The starting design is an antibody Fv modelled against a DUF1344 domain-containing protein from Sinorhizobium.

Starting design: VH: EVQLQESGPSLVKPSQTLSLTCSVTGDTIDQRMWSWIRKFPGNKLEYMGYIEEDDNTSYHPSLKSRISITRDTSKNQYYLQLNSVTTEDTATYYCASNGGEVWGAGTTVTVSS VL: DIVLTQSPATLSVTPGDSVSLSCRASQSVGLFLHWYQQKSHESPRLLIKYASTRESGIPSRFSGSGSGTDFTLSINSVETEDFGMYFCQQFDDSPWTFGGGTKLEIK

Target: MSTFVKSTVLAVFIGFGAGAASAATVSGTIEHVYPRHHTIMLNDHLFRMSTRAFDSARMRRGEAVRVTYHWRHGHRWATEIRSV

Numbering runs sequentially along each chain. H: and L: mark the binder's heavy and light chains, and target residues have no prefix.

The heavy chain's CDR-H1 and CDR-H2 gather around W71 and the loop at H73 and G74. The light chain lays mostly aromatic side chains across strand residues, including M41, L46 and H75. All structures and outcomes here come from computational prediction, and real binding may differ. Each round applies one or more swaps to the incumbent, the best design so far.

Q: If the incumbent acquires H:M33→F, which way does binding move?

A: Downward, the model predicts. In CDR-H1, either side chain rests against W71 and G74. With phenylalanine, however, H:Y50 loses its hold on G74 and H:E53 leaves H70, although L:D92 gains a salt bridge to R48. The bulky ring may crowd its neighbours.

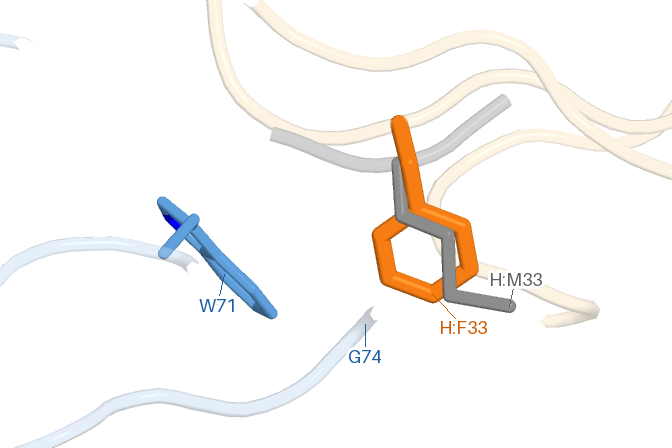
H:M33→F beside W71 and G74, with the old side chain gray, the new one orange and target residues blue. Only one of the repeated predictions is pictured each time, with dashes for its possible hydrogen bonds; a bond that most other predictions lack is treated as absent in the text.

Q: After H:E101→N, does binding go down?

A: Yes, predicted binding goes down. This CDR-H3 glutamate hydrogen-bonds to H45 and forms a salt bridge with R76. With neutral asparagine, the model cannot place the binder reliably, which suggests that the charge pairing helps.

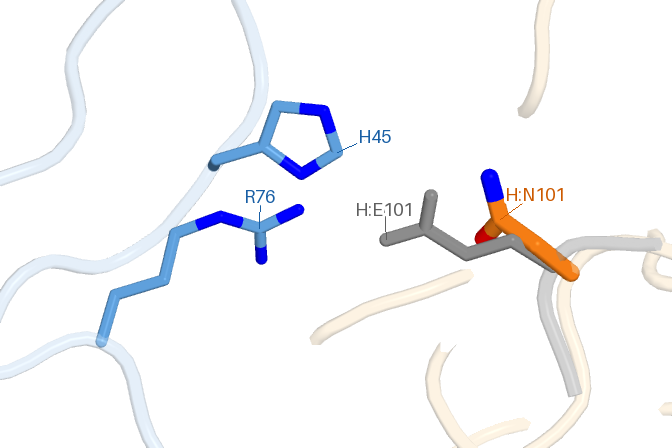
H:E101→N with H45 and R76.

Q: If H:E53→R is the only difference, does binding stay the same?

A: No, it is expected to decrease. The CDR-H2 glutamate lies against S22, H70 and W71 and hydrogen-bonds to the W71 backbone. Arginine leaves the binding arrangement uncertain. A long, positive side chain may fit poorly beside W71 and R72.

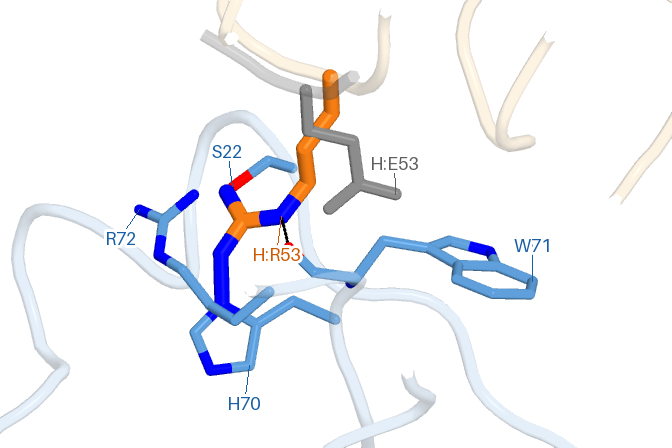
H:E53→R with S22, H70, W71 and R72.

Q: Would a variant with H:R32→K, H:D54→N and L:F32→Y beat the incumbent?

A: Probably not; they are predicted to be about even, so the incumbent stays. Lysine preserves the CDR-H1 contact with W71, and H:N54, like the aspartate, only grazes the target. The CDR-L1 tyrosine keeps the ring contacts with L46, R48 and H75 and adds a hydrogen bond to R48, while H:Q31 gains one to the S22 backbone. These bonds may do little more than replace bonds to water.

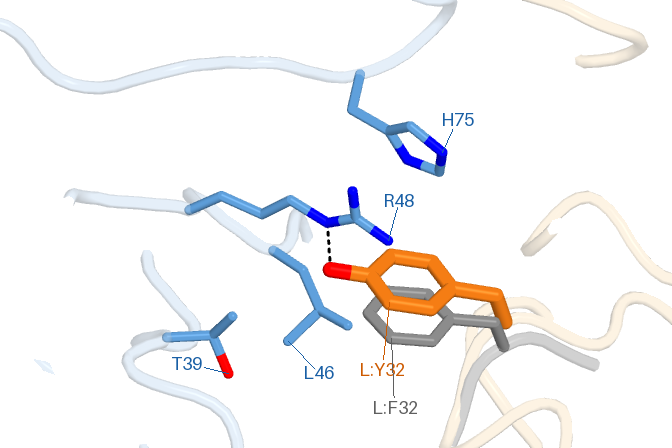
L:F32→Y with T39, L46, R48 and H75.

Q: Is the combination of H:Y50→D, L:F32→Y and L:Y50→F an upgrade?

A: No, it is a large predicted downgrade, with no dependable model of the complex. H:Y50 covers G74 and hydrogen-bonds to its backbone, which a short aspartate probably cannot reach. L:Y50, over M41, H45 and L46, loses its hydroxyl. Since L:F32→Y appears tolerated in the previous round, suspicion falls on the other swaps, though neither is tested alone.

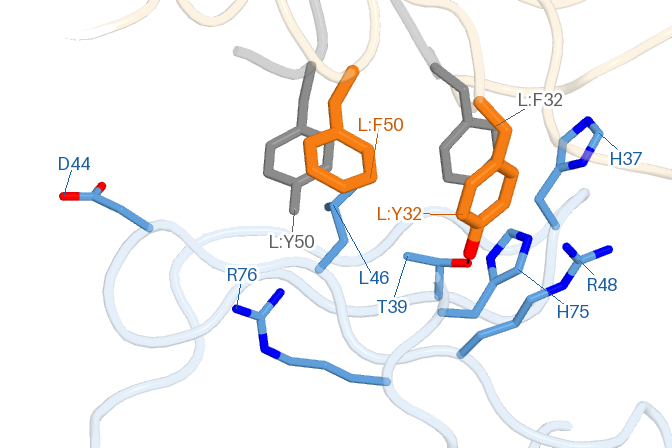
L:F32→Y and L:Y50→F with target residues including D44, L46, R48 and H75.

Q: Suppose the incumbent takes on H:E52→K. Where does binding go?

A: Sharply downward, by prediction. This CDR-H2 glutamate leans on R72 and hydrogen-bonds to the backbone of H73 and G74. A carboxylate suits a loop's exposed amide groups, whereas lysine cannot accept their hydrogen bonds and brings positive charge near R72. That may be why no clear binding mode emerges.

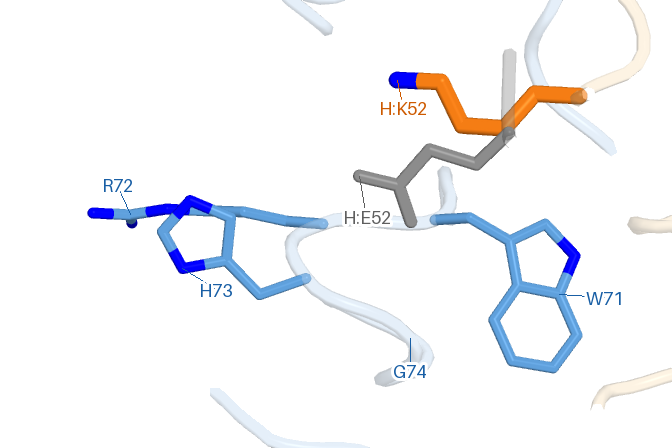
H:E52→K with W71, R72, H73 and G74.

Q: After H:M33→A, H:E53→S and L:L31→I, does binding fall?

A: Yes, it falls in the model. Alanine scarcely reaches W71 and G74, and serine keeps S22 but gives up H70 and W71. Isoleucine retains the leucine's contacts with Y34 and L46. Elsewhere, H:Y50 picks up H73 and L:F32 picks up H37, while L:T53 leaves D44. Thinner packing around W71 is a plausible cause.

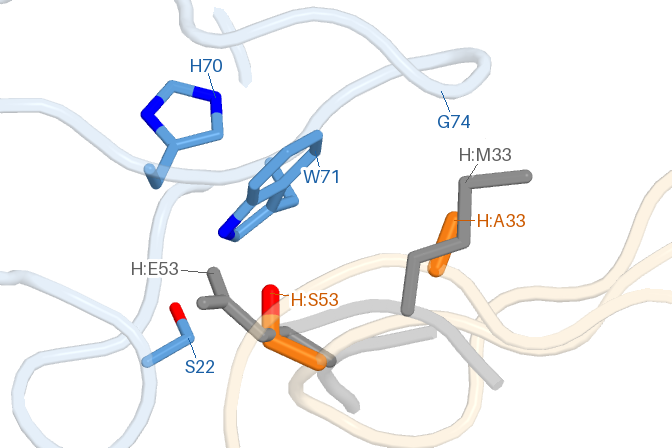
H:E53→S and H:M33→A with S22, H70, W71 and G74.

Q: With H:E101→P, L:Y50→T and L:F91→M as the only differences, is binding unchanged?

A: No, it is predicted to decrease greatly, and the binder's position becomes unclear. The swaps remove the charge paired with R76, the CDR-L2 ring over M41 and L46, and the CDR-L3 ring against H75. Any of these losses could contribute.

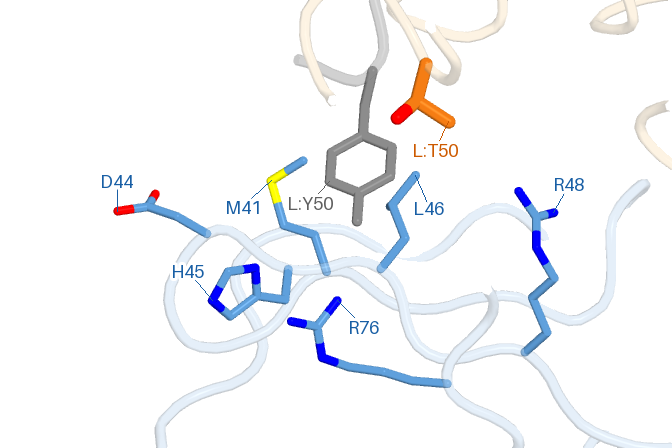
L:Y50→T with M41, D44, H45, L46, R48 and R76.

Q: Assuming the L:L31→P variant is built, does it beat the incumbent?

A: Most likely yes, according to the prediction, and it becomes the incumbent. Proline keeps this CDR-L1 position against Y34 and L46. Next door, the L:G30 backbone gains a hydrogen bond to H37, and farther off H:D54 settles against A21 and bonds to its backbone. Proline restricts backbone motion, so it may hold the loop in a shape that suits this surface.

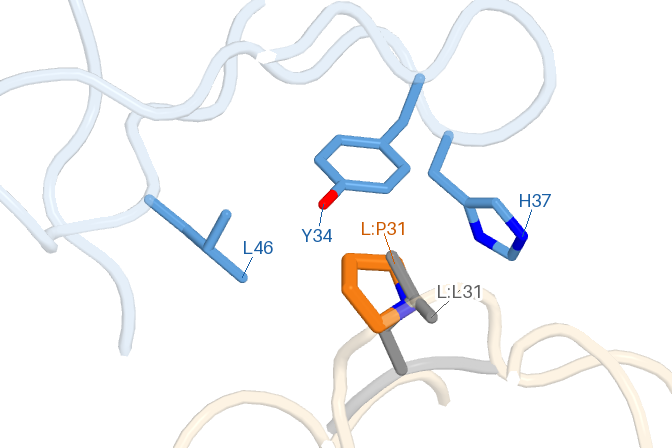
L:L31→P with Y34, H37 and L46.

Q: Do H:N56→E, L:P31→M and L:F91→S make an upgrade?

A: No, a predicted downgrade. Either residue at H:56 only brushes R72. Methionine touches H37 as well as Y34 and L46, but L:G30 and L:D92 lose hydrogen bonds to H37, and L:F32 leaves T39. Serine keeps the backbone bond to H75 without the ring's packing. A looser CDR-L1, a less covered H75 or both could be responsible.

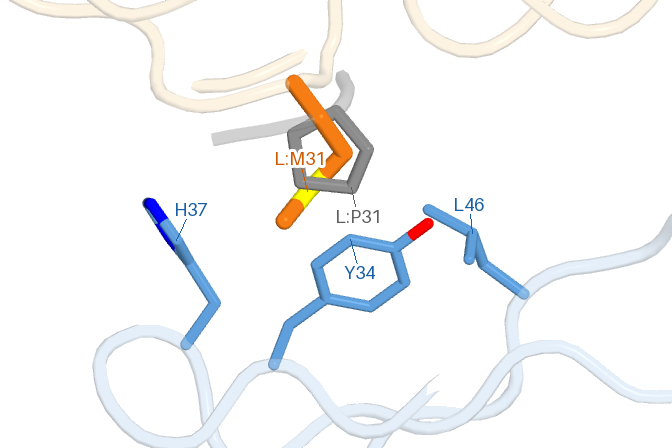
L:P31→M with Y34, H37 and L46.

Q: If the incumbent acquires L:G30→E, which direction does binding take?

A: Downward, in the computed comparison. This CDR-L1 position keeps its backbone hydrogen bond to H37, and the new side chain adds packing against Y34. The contacts do not explain the decline.

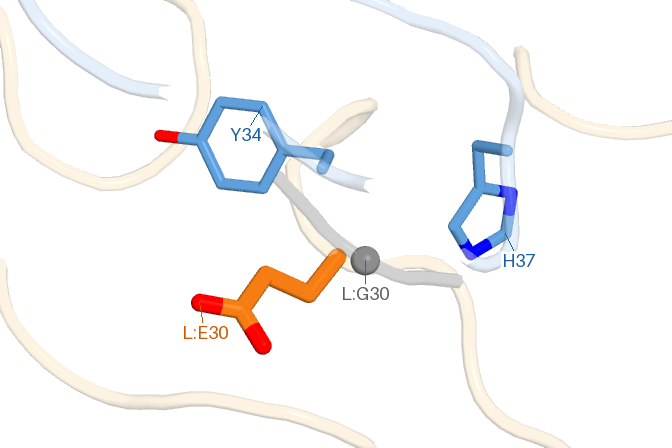
L:G30→E with Y34 and H37.

Q: Following H:D54→E, L:G30→P and L:D92→N, does binding drop?

A: Yes, it is expected to drop. The longer H:E54 loses the hold on A21 and merely skims G19, A20 and R72. Proline preserves the backbone bond to H37. In CDR-L3, L:D92 has hydrogen bonds to H37 and R48 and a salt bridge with R48, while asparagine hardly engages either. L:F32 also leaves T39. The cost may come from either edge of the interface.

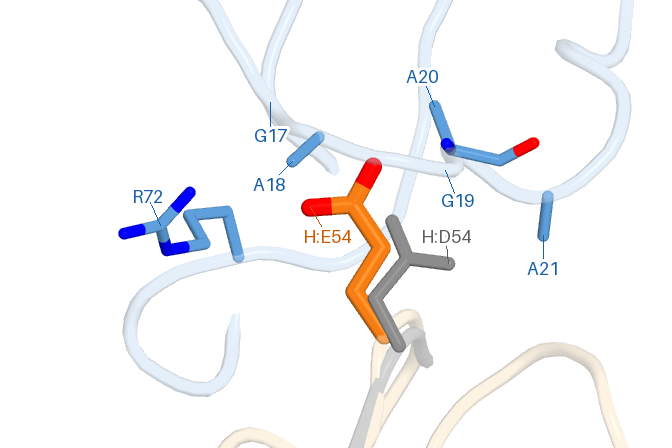
H:D54→E with G17 through A21 and R72.

Q: If only L:P31→L, L:Y50→M, L:T53→Y and L:F91→T differ, does binding hold steady?

A: No, modelled binding decreases steeply, and no trustworthy complex results. The swaps undo the helpful proline, put a bulky ring where threonine meets D44, and strip aromatic cover from M41, L46 and H75. The hydrogen bond from L:Y50 to R76 also loses its hydroxyl. Their separate effects are unknown.

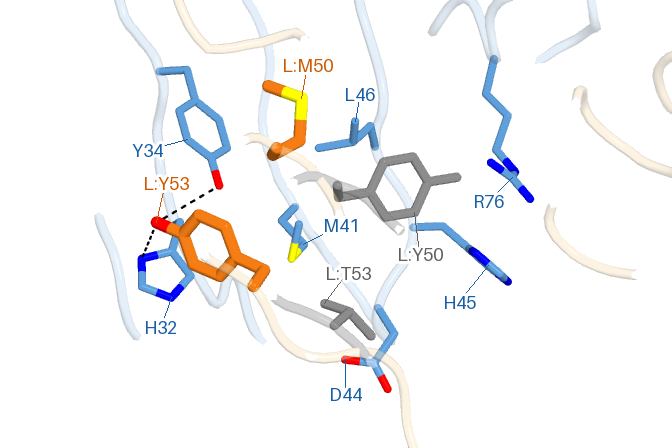
L:Y50→M and L:T53→Y with target residues including M41, D44, H45, L46 and R76.

Q: Would a design with H:E52→F, H:D54→V, L:S28→R and L:F91→L outdo the incumbent?

A: Probably not; it is predicted to fall far short, with its placement unresolved. Phenylalanine and valine cannot reproduce the carboxylates' hydrogen bonds to the backbone at H73, G74 and A21. Leucine replaces the ring on H75, and arginine adds bulk near H37. The earlier lysine result makes the loss of H:E52 a likely contributor.

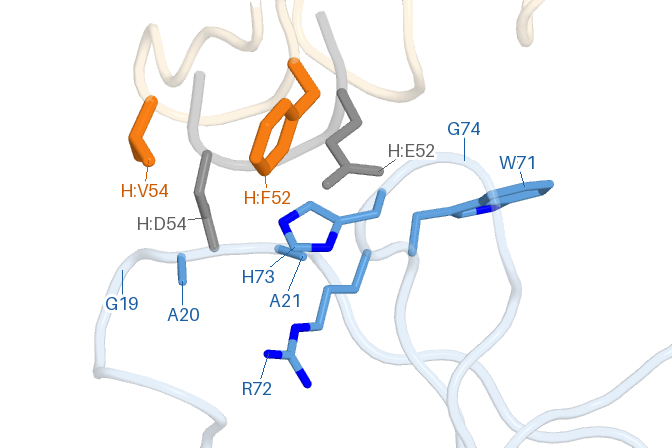
H:E52→F and H:D54→V with G19 through A21 and W71 through G74.

Q: Is the set H:E53→L, H:D54→V and L:S28→H an upgrade?

A: No, it is a downgrade in the prediction. Histidine gains packing against R36 and H37 and a backbone hydrogen bond to H37. However, valine lets go of A21, leucine rests on S22 instead of W71, and H:R32 also loses W71. Again, reduced contact with the tryptophan accompanies a poorer result.

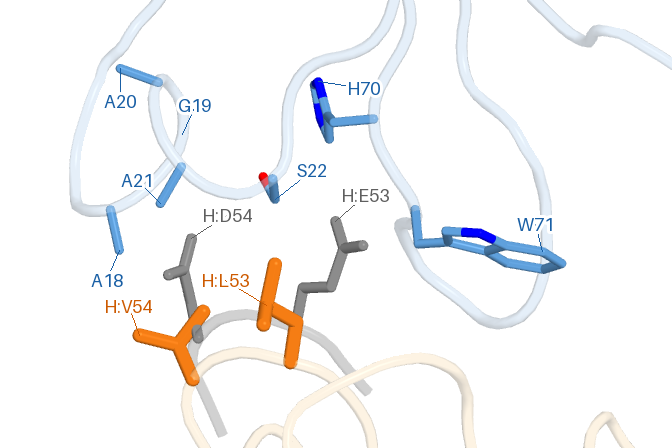
H:E53→L and H:D54→V with A18 through S22, H70 and W71.

Q: Suppose the incumbent acquires H:R32→K, H:M33→P and L:D92→H. Which way does binding move?

A: Upward, the model predicts, and all three swaps carry forward. Lysine stays against W71, and proline retains W71 and G74, perhaps stiffening CDR-H1 without phenylalanine's bulk. Histidine gives up the R48 salt bridge but keeps the hydrogen bonds to H37 and R48, adding packing on H37 and a backbone bond to H75. H:D54 releases A21, so neither that contact nor the salt bridge seems essential. No single swap can take the credit.

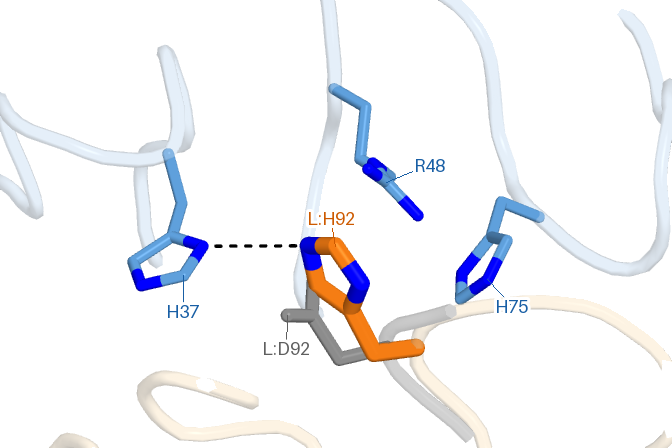
L:D92→H with H37, R48 and H75.

Q: After H:E53→P, H:S58→Y, L:G30→E and L:T53→V, does binding go down?

A: No, predicted binding goes up instead, and all four swaps are kept. H:P53 loses the glutamate's hydrogen bond but stays against W71, unlike the earlier serine and leucine. Around it, H:Q31 gains a backbone bond to W71, H:E52 meets W71 and H:Y50 meets H73, while H:P33 leaves G74. In CDR-L2, valine makes a hydrophobic contact with M41, which threonine only grazes.

H:Y58 has no consistent target contact, and L:E30 loses the backbone bond to H37. Since L:G30→E is unfavorable alone in an earlier incumbent, it may be a passenger here. The gain plausibly comes from packing around W71 and M41, though the swaps are not separated.

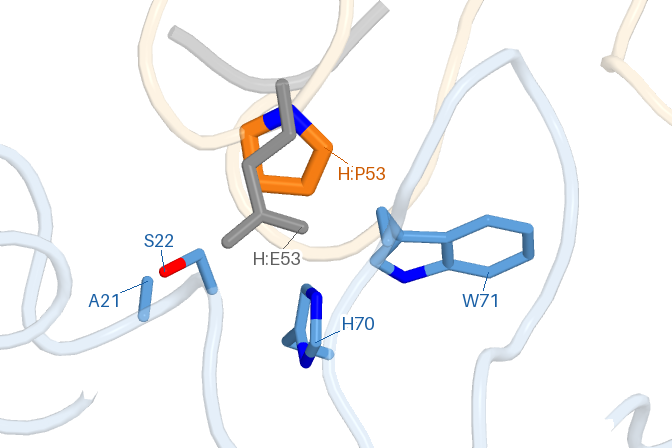
H:E53→P with A21, S22, H70 and W71.

This incumbent is the best design overall, with a confidently modelled interface and far better predicted binding than the start. It carries H:R32→K, H:M33→P, H:E53→P, H:S58→Y, L:G30→E, L:L31→P, L:T53→V and L:D92→H.

Final design: VH: EVQLQESGPSLVKPSQTLSLTCSVTGDTIDQKPWSWIRKFPGNKLEYMGYIEPDDNTYYHPSLKSRISITRDTSKNQYYLQLNSVTTEDTATYYCASNGGEVWGAGTTVTVSS VL: DIVLTQSPATLSVTPGDSVSLSCRASQSVEPFLHWYQQKSHESPRLLIKYASVRESGIPSRFSGSGSGTDFTLSINSVETEDFGMYFCQQFHDSPWTFGGGTKLEIK

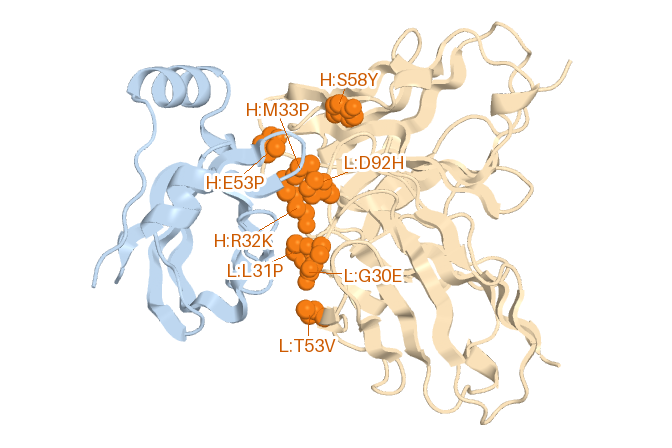
The whole final complex, with the target pale blue, the binder pale orange and side chains that differ from the start as orange spheres.

On the heavy chain, the predictions favor close packing around W71, supplied here by H:K32, H:P33 and H:P53. They also favor side chains that hydrogen-bond to the backbone of H73 and G74, namely the carboxylate of H:E52 and the hydroxyl-bearing ring of H:Y50.

On the light chain, they favor proline at L:31 against Y34 and L46, the only gain traced to a single swap. Aromatic rings at L:32, L:50 and L:91 cover the surface around M41, L46, R48 and H75. Histidine at L:92 and valine at L:53 appear to suit H37 and M41, respectively. The evidence for these rings and the valine comes from combined swaps.

The predictions argue against positive charge at H:52 or H:53, a bulky ring at H:33, swaps that uncover W71, and removal of the interface's aromatic rings. They also prefer glutamate to asparagine at H:101, although that residue is not among the final contacts. Above all, they favor keeping the core packing and backbone hydrogen bonds intact, since extra contacts at the rim do not reliably help.